Student: The target is the pyrin domain of human NACHT, LRR and PYD domains-containing protein 2.

Target sequence: MVSSAQMGFNLQALLEQLSQDELSKFKYLITTFSLAHELQKIPHKEVDKADGKQLVEILTTHCDSYWVEMASLQVFEKMHRMDLSERAKDEVRE

Starting antibody Fv: VH: QITLKESGPTLVKPTQTLTLTCTVSGFSLTRYVVHWIRQPPGKALEWLGVITRSGNAYYNAAFMSRLTITKDNSKNQVVLTMNNMDPVDTATYYCARDIFLRQGFDYWGQGTLVTVSS VL: DIQMTQSPSSLSASVGDRVTITCKASQDIFKLFAWYQQKPGKAPKLLIYDISKRATGVPDRFSGSGYGTDFTFTISSLQPEDIATYFCQQQYSFPFTFGQGTKLEIK

A model of the two together, with the target as the first chain:
Amino acid sequence: MVSSAQMGFNLQALLEQLSQDELSKFKYLITTFSLAHELQKIPHKEVDKADGKQLVEILTTHCDSYWVEMASLQVFEKMHRMDLSERAKDEVRE
Amino acid sequence: QITLKESGPTLVKPTQTLTLTCTVSGFSLTRYVVHWIRQPPGKALEWLGVITRSGNAYYNAAFMSRLTITKDNSKNQVVLTMNNMDPVDTATYYCARDIFLRQGFDYWGQGTLVTVSS
Amino acid sequence: DIQMTQSPSSLSASVGDRVTITCKASQDIFKLFAWYQQKPGKAPKLLIYDISKRATGVPDRFSGSGYGTDFTFTISSLQPEDIATYFCQQQYSFPFTFGQGTKLEIK
Repeated sequence: MVSSAQMGFNLQALLEQLSQDELSKFKYLITTFSLAHELQKIPHKEVDKADGKQLVEILTTHCDSYWVEMASLQVFEKMHRMDLSERAKDEVRE
Repeated sequence: QITLKESGPTLVKPTQTLTLTCTVSGFSLTRYVVHWIRQPPGKALEWLGVITRSGNAYYNAAFMSRLTITKDNSKNQVVLTMNNMDPVDTATYYCARDIFLRQGFDYWGQGTLVTVSS
Repeated sequence: DIQMTQSPSSLSASVGDRVTITCKASQDIFKLFAWYQQKPGKAPKLLIYDISKRATGVPDRFSGSGYGTDFTFTISSLQPEDIATYFCQQQYSFPFTFGQGTKLEIK
């Protein structure tokens, strides 16, 4: 099990930039259109009321952080939040 | 200063098991992931698999029945094992570093040619 | 599997020429796309990632464009040291796949 502290960027901080509507869209997309089968198996009710911190914990409990990171960037781009995906890439390069 | 180097046998007989070791320097396997890719002579590169920071391996389905990737973070080593080698598996084998986040493979080993023949 | 089809398979050009190579993905891969240079006997070298971003130390004459399924790699003014084979790659889904390569030669 890999905690959010071992990720290459601070996903919680990026999720906290999302409005509630955007966060709901993120939850839908990351559990529906993911490269990782483990993310698709997460029950909707488990994520429904999660805040950004809780969501990161749920995702990394179910799936290797490598896939959580890759899927998160894909979802940010699908949401037209490329500013967040670019911030994540910049953090990894620091 | 960032390097990857493949080592292991260069000649393997059909049906034997190939074991290659990728030794890395200048970065940590707890932060970066390493992929294995091969290139048959005159042909396109073929992705074989990846081992993640946490040690989970993911494989190209075409090879997964006979392919194992493991690593030892403290030794800076990633090990490829491929069972039941066949002459069609003759190729140059590379290990390569992923920057994360699907930004390509920024550092590659020199590669090692493995010939499978009687 | 996502197939990556490059065109042309080989190309001869003169120093100073503009060179264009194309790559087509069999499905939408968004911007999860890279170009590599491989000189004989050497490992591939990353040139372009995210379709159009140059890797560190890559000269300005190398560029990439496209999105989704159709991608273009351009050398604006060919230099003698650019003799190599060039490969495209997708990193959208497993297995990650490469184009068959375009061999570039100087006339």

Tutor: Every structure and outcome here comes from a computed prediction, with nothing measured at the bench.

Student: Numbering each chain sequentially, what do light-chain K31→M and Y49→K do?

Tutor: The mutant ranks slightly worse than the start. Light-chain M31 still touches target E77 but loses lysine's salt bridge to E86, while light-chain K49 brings a positive charge near target R93. Either could be the cost.

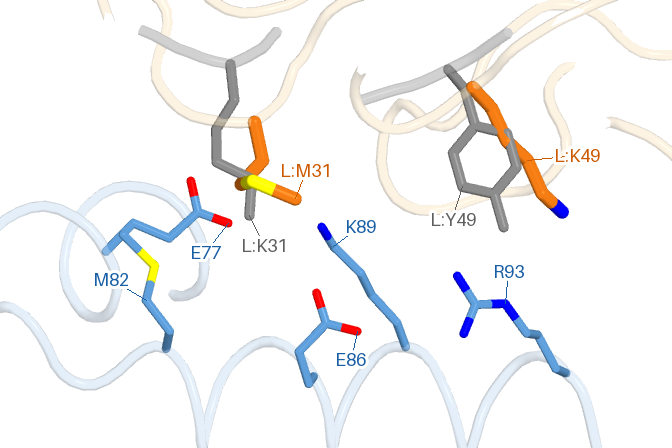
Light-chain K31→M and Y49→K near target E77, E86 and R93, with old side chains gray, new ones orange and target residues blue. These views use one predicted model apiece and draw its polar contacts as dashes; the text counts only contacts that most of the models share.

Student: What about light-chain K53→R?

Tutor: Its rank barely moves, so the start remains the current lead. Arginine keeps the salt bridge to target E86 and adds one to D90, but heavy-chain contacts are both gained and lost.

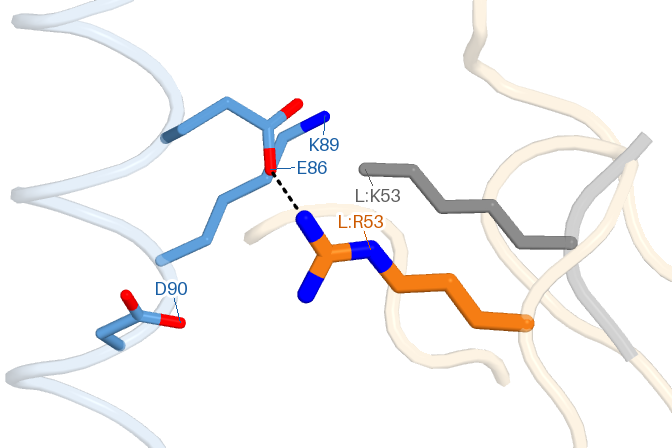
Light-chain K53→R beside target E86, K89 and D90.

Student: And heavy-chain R102→S?

Tutor: This ranks better and becomes the current lead. Arginine lay against target M70, which serine only grazes. Heavy-chain L101 now reaches that methionine, light-chain L32 meets target Q74, and heavy-chain R31 pairs with target E94. A small residue here in CDR-H3 may let its neighbors settle closer.

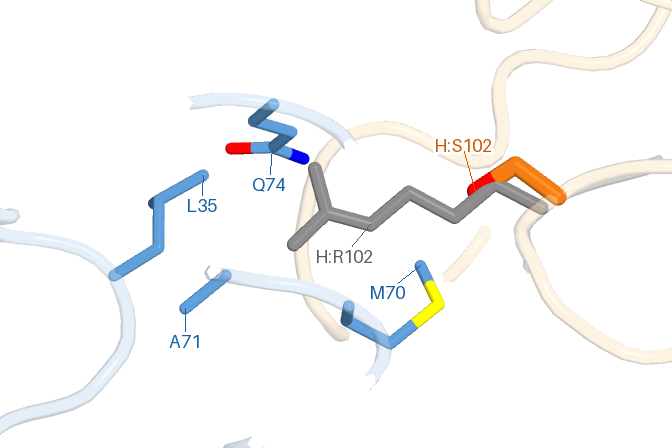
Heavy-chain R102→S with target L35, M70 and Q74.

Student: How do heavy-chain T52→L and F105→L fare?

Tutor: They probably rank lower and are dropped. In CDR-H2, L52 still rests against target D64 and Y66, but lacks the hydroxyl that hydrogen-bonded to D64, and the pose shifts. Heavy-chain position 105 has no lasting target contact either way.

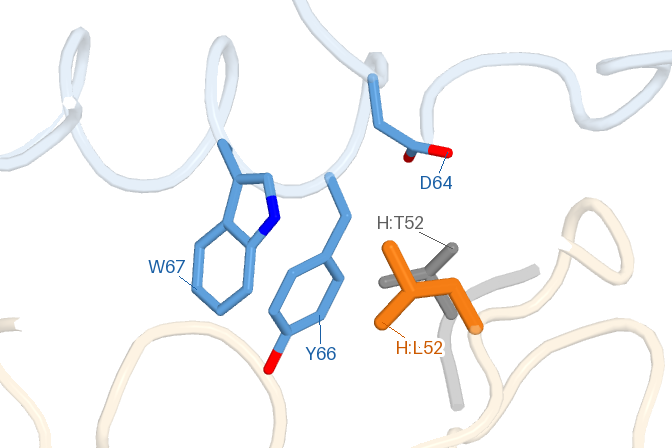
Heavy-chain T52→L beside target D64, Y66 and W67.

Student: What if heavy-chain F105→L comes alone?

Tutor: It ranks level with the current lead, which stays. The pose shifts again, with this residue still off the interface. That points to heavy-chain T52→L for the previous probable loss, at least in that setting.

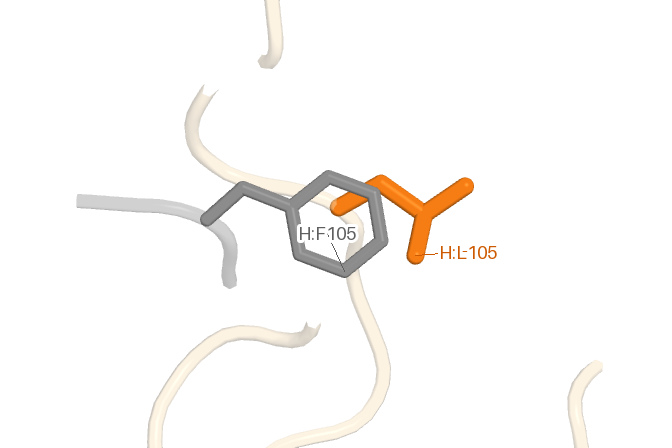
Heavy-chain F105→L, with no target residue near enough to draw.

Student: What happens with heavy-chain L101→W and S102→W?

Tutor: The pair is predicted to bind worse. Heavy-chain L101 touched target E69 and M70; its replacement touches Y66, M70 and Q74. Heavy-chain W102 reaches target F9, L73, K89 and V92, but contacts elsewhere with target D64 and Q74 are lost. Two large rings may be too much for this loop.

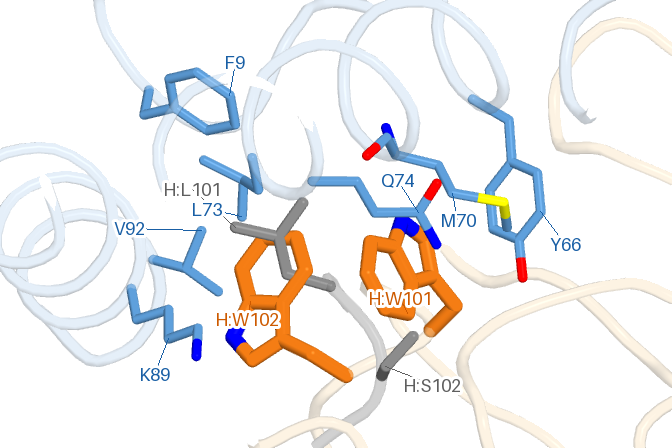
Heavy-chain L101→W and S102→W among target F9, Y66, M70, L73 and V92.

Student: And heavy-chain Y58→I?

Tutor: The ranking is about the same, so tyrosine stays. Isoleucine gives up the hydrogen bond to target W67 but lies against both W67 and Y66, suggesting that nonpolar contact is enough here.

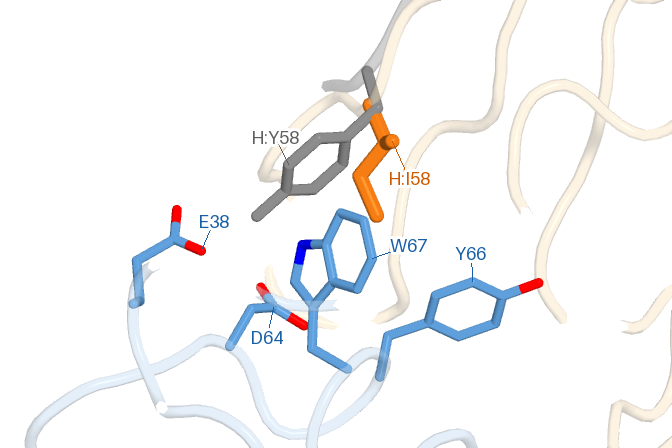
Heavy-chain Y58→I near target Y66 and W67.

Student: What does heavy-chain Q103→K do?

Tutor: Predicted binding hardly changes, and it is not kept. Glutamine touched target K89 and hydrogen-bonded to R93; lysine keeps the first contact and bonds to the target backbone at K89 and V92. Meanwhile, light-chain K31 loses its salt bridge to target E86.

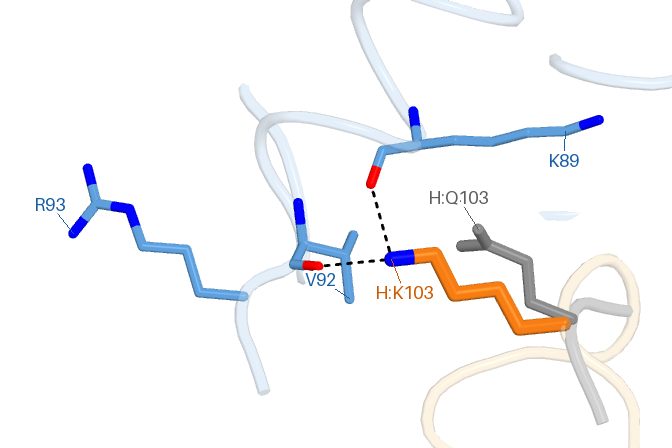
Heavy-chain Q103→K with target K89, V92 and R93.

Student: How about heavy-chain F100→P and Q103→R with light-chain F30→D?

Tutor: They tie with the current lead, which holds. In a shifted pose, proline only brushes target V92, where phenylalanine rested, and heavy-chain position 103 leaves target K89 and R93 for M70. Light-chain D30 replaces packing against target K78 with a salt bridge.

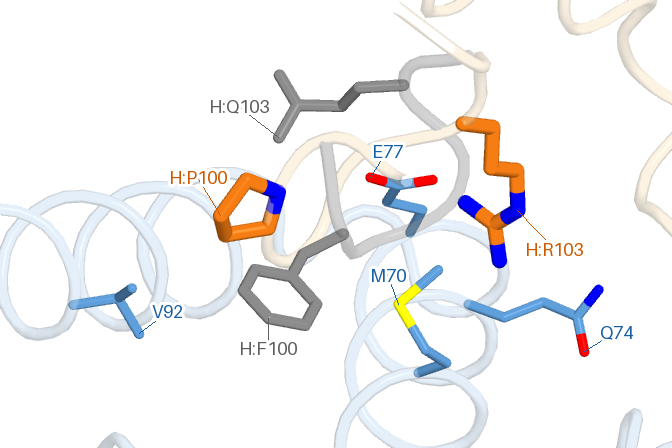
Heavy-chain F100→P and Q103→R near target M70 and V92, with the old binder laid onto the new pose.

Student: And heavy-chain I99→E?

Tutor: It ranks much the same and is set aside. Isoleucine skimmed target V92 and R93, whereas glutamate forms a salt bridge with R93. The pose moves and heavy-chain R31 loses its bridge to target E94, perhaps cancelling the gain.

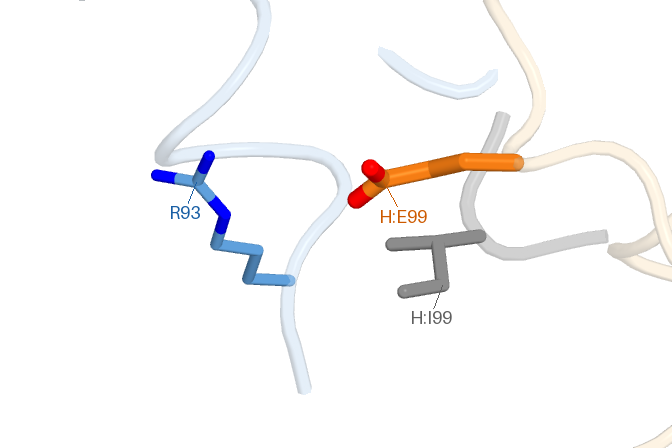
Heavy-chain I99→E beside target R93.

Student: What comes of light-chain F30→D, Y49→W and S93→L?

Tutor: There is no real change in rank, so none is retained. Light-chain W49 lies against target R93 as tyrosine did, and light-chain L93 makes fuller contact with target L35. The aspartate, however, loses target K78 and sits near the like-charged E77.

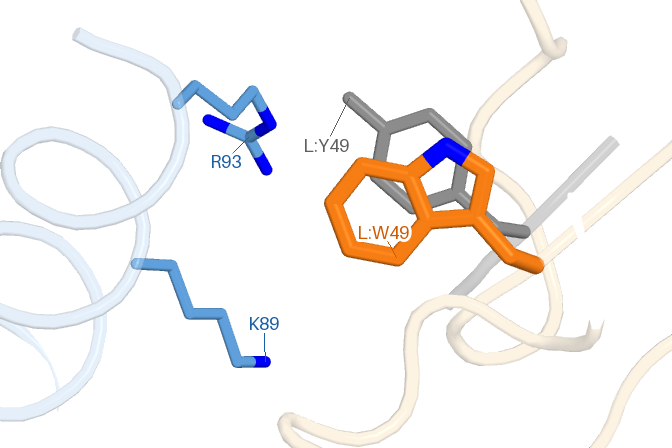
Light-chain Y49→W near target K89 and R93.

Student: And heavy-chain V33→F with light-chain F30→D?

Tutor: That mutant ranks lower. Phenylalanine touches target Y66 as valine did, and aspartate pairs with target K78, but the pose shifts and light-chain K31 loses its bridge to target E86. Since the aspartate also appears in neutral mutants, extra bulk at heavy-chain 33 is the likelier cause, though it is not isolated.

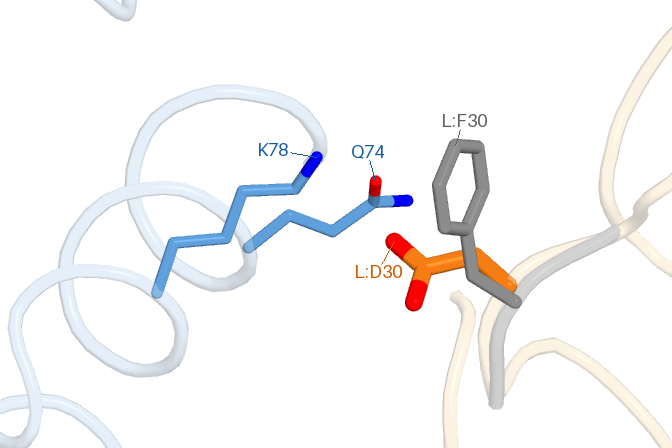
Light-chain F30→D near target Q74 and K78, with the old binder laid onto the new pose.

Student: What about just heavy-chain F100→P and Q103→R?

Tutor: Together they rank slightly higher, giving a new current lead. Again the pose shifts, proline eases off target V92 and arginine meets target M70. Heavy-chain D98 gains a hydrogen bond to target Y66, and light-chain F96 reaches target W67. Proline's restricted backbone may help reshape the loop, but neither substitution can be credited alone.

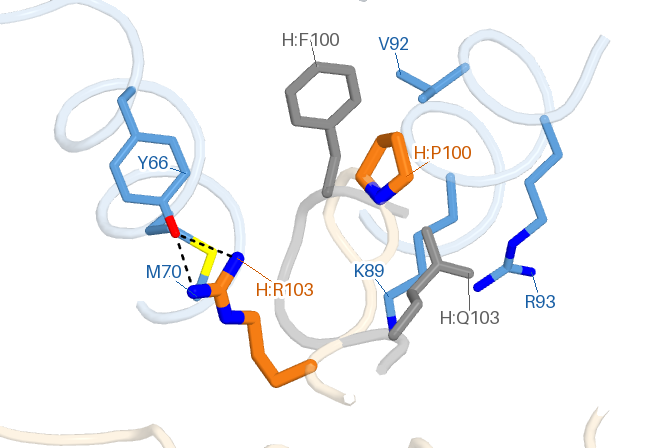
Heavy-chain F100→P and Q103→R among target Y66, M70, V92 and R93.

Student: From there, what do heavy-chain T52→L and light-chain F30→D do?

Tutor: They leave the rank about where it was, and the current lead stands. Leucine keeps contact with target D64 and Y66 without threonine's hydrogen bond. Light-chain position 30 exchanges packing against target K78 for a hydrogen bond to Q74.

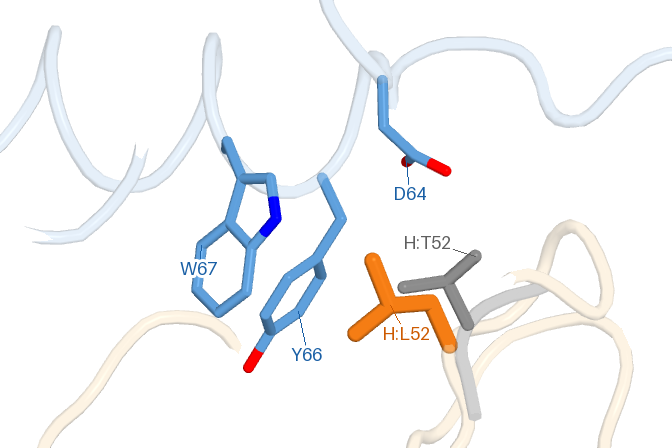
Heavy-chain T52→L with target D64, Y66 and W67.

Student: And heavy-chain T52→L with light-chain F30→D and Q91→G?

Tutor: This combination is predicted to bind better, and all three carry forward. Leucine rests against target Y66, aspartate only grazes target Q74, and heavy-chain Y58 gains a hydrogen bond to target W67. Light-chain Q91→G is the sole difference from the previous mutant, so it earns the credit in this background. Neither residue at that position steadily touches the target, so direct contacts don't explain it; glycine may give CDR-L3 room or flexibility.

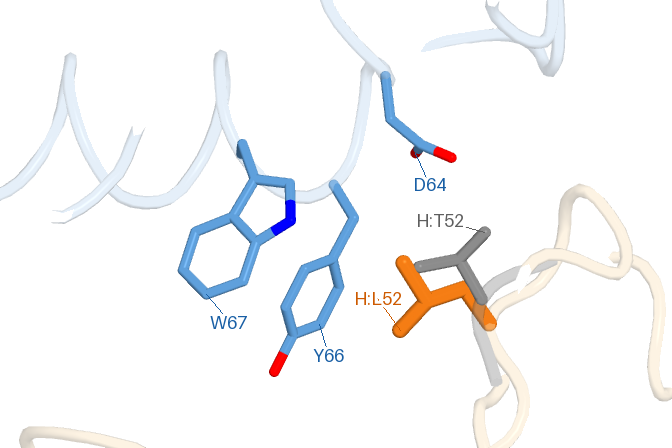
Heavy-chain T52→L near target D64, Y66 and W67.

Student: How do light-chain Y92→K and F94→M fare?

Tutor: They rank higher and join the current lead. Each keeps its predecessor's partner, lysine against target L35 and methionine against target W67. Heavy-chain L52 adds contacts with target D64 and W67, and heavy-chain D98 regains its hydrogen bond to target Y66, although heavy-chain Y58 loses its own to target W67. Flexible side chains may fit here more easily than rings, but their separate effects are unknown.

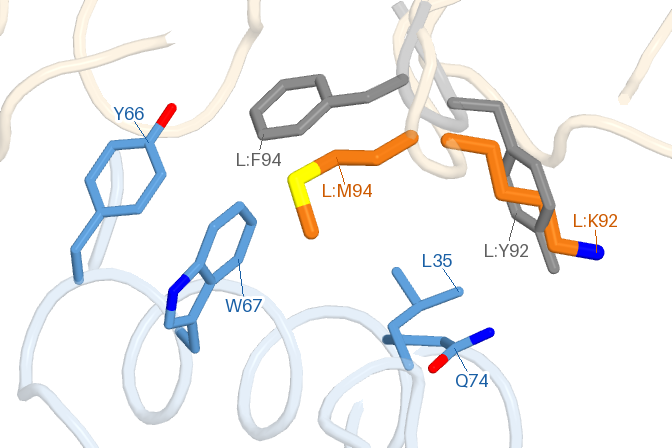
Light-chain Y92→K and F94→M beside target L35, Y66, W67 and Q74.

Student: Which design is best overall?

Tutor: That last mutant, which ranks far better than the start and has a confidently predicted interface. It carries heavy-chain T52→L, F100→P, R102→S and Q103→R, with light-chain F30→D, Q91→G, Y92→K and F94→M.

Final sequence: VH: QITLKESGPTLVKPTQTLTLTCTVSGFSLTRYVVHWIRQPPGKALEWLGVILRSGNAYYNAAFMSRLTITKDNSKNQVVLTMNNMDPVDTATYYCARDIPLSRGFDYWGQGTLVTVSS VL: DIQMTQSPSSLSASVGDRVTITCKASQDIDKLFAWYQQKPGKAPKLLIYDISKRATGVPDRFSGSGYGTDFTFTISSLQPEDIATYFCQQGKSMPFTFGQGTKLEIK

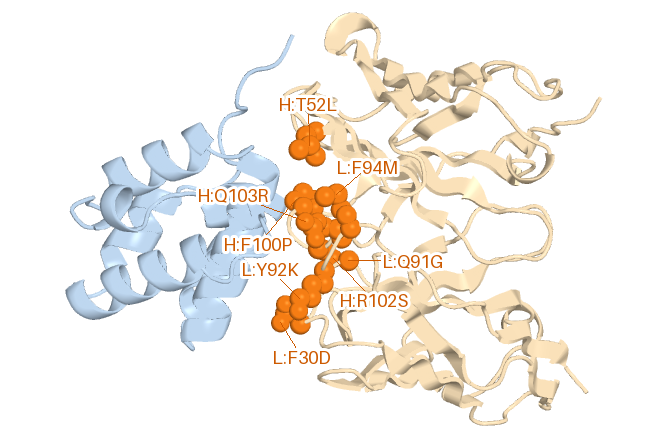
The final complex, with the target pale blue, the binder pale orange and side chains that differ from the start as orange spheres.

Student: So what does this target want from a binder?

Tutor: The predictions favor nonpolar packing around target Y66 and W67, supplied by heavy-chain V33, L52 and Y58 and light-chain M94. Polar partners surround it: heavy-chain S54 and N56 bond to target D64, heavy-chain R53 to target S65 and E69, and heavy-chain D98 and R103 to target Y66. Heavy-chain L101 covers the hydrophobic patch of target F9, M70, L73 and V92, while acidic light-chain D50 pairs with target K89 and R93.

They also favor small residues at heavy-chain 102 and light-chain 91, and the flexible pair at light-chain 92 and 94. Judging only from combined substitutions, they disfavor tryptophans at both heavy-chain 101 and 102, probably a large ring at heavy-chain 33, and, mildly, moving a positive charge from light-chain 31 to 49. An extra salt bridge does not reliably raise the rank; overall fit appears to matter more.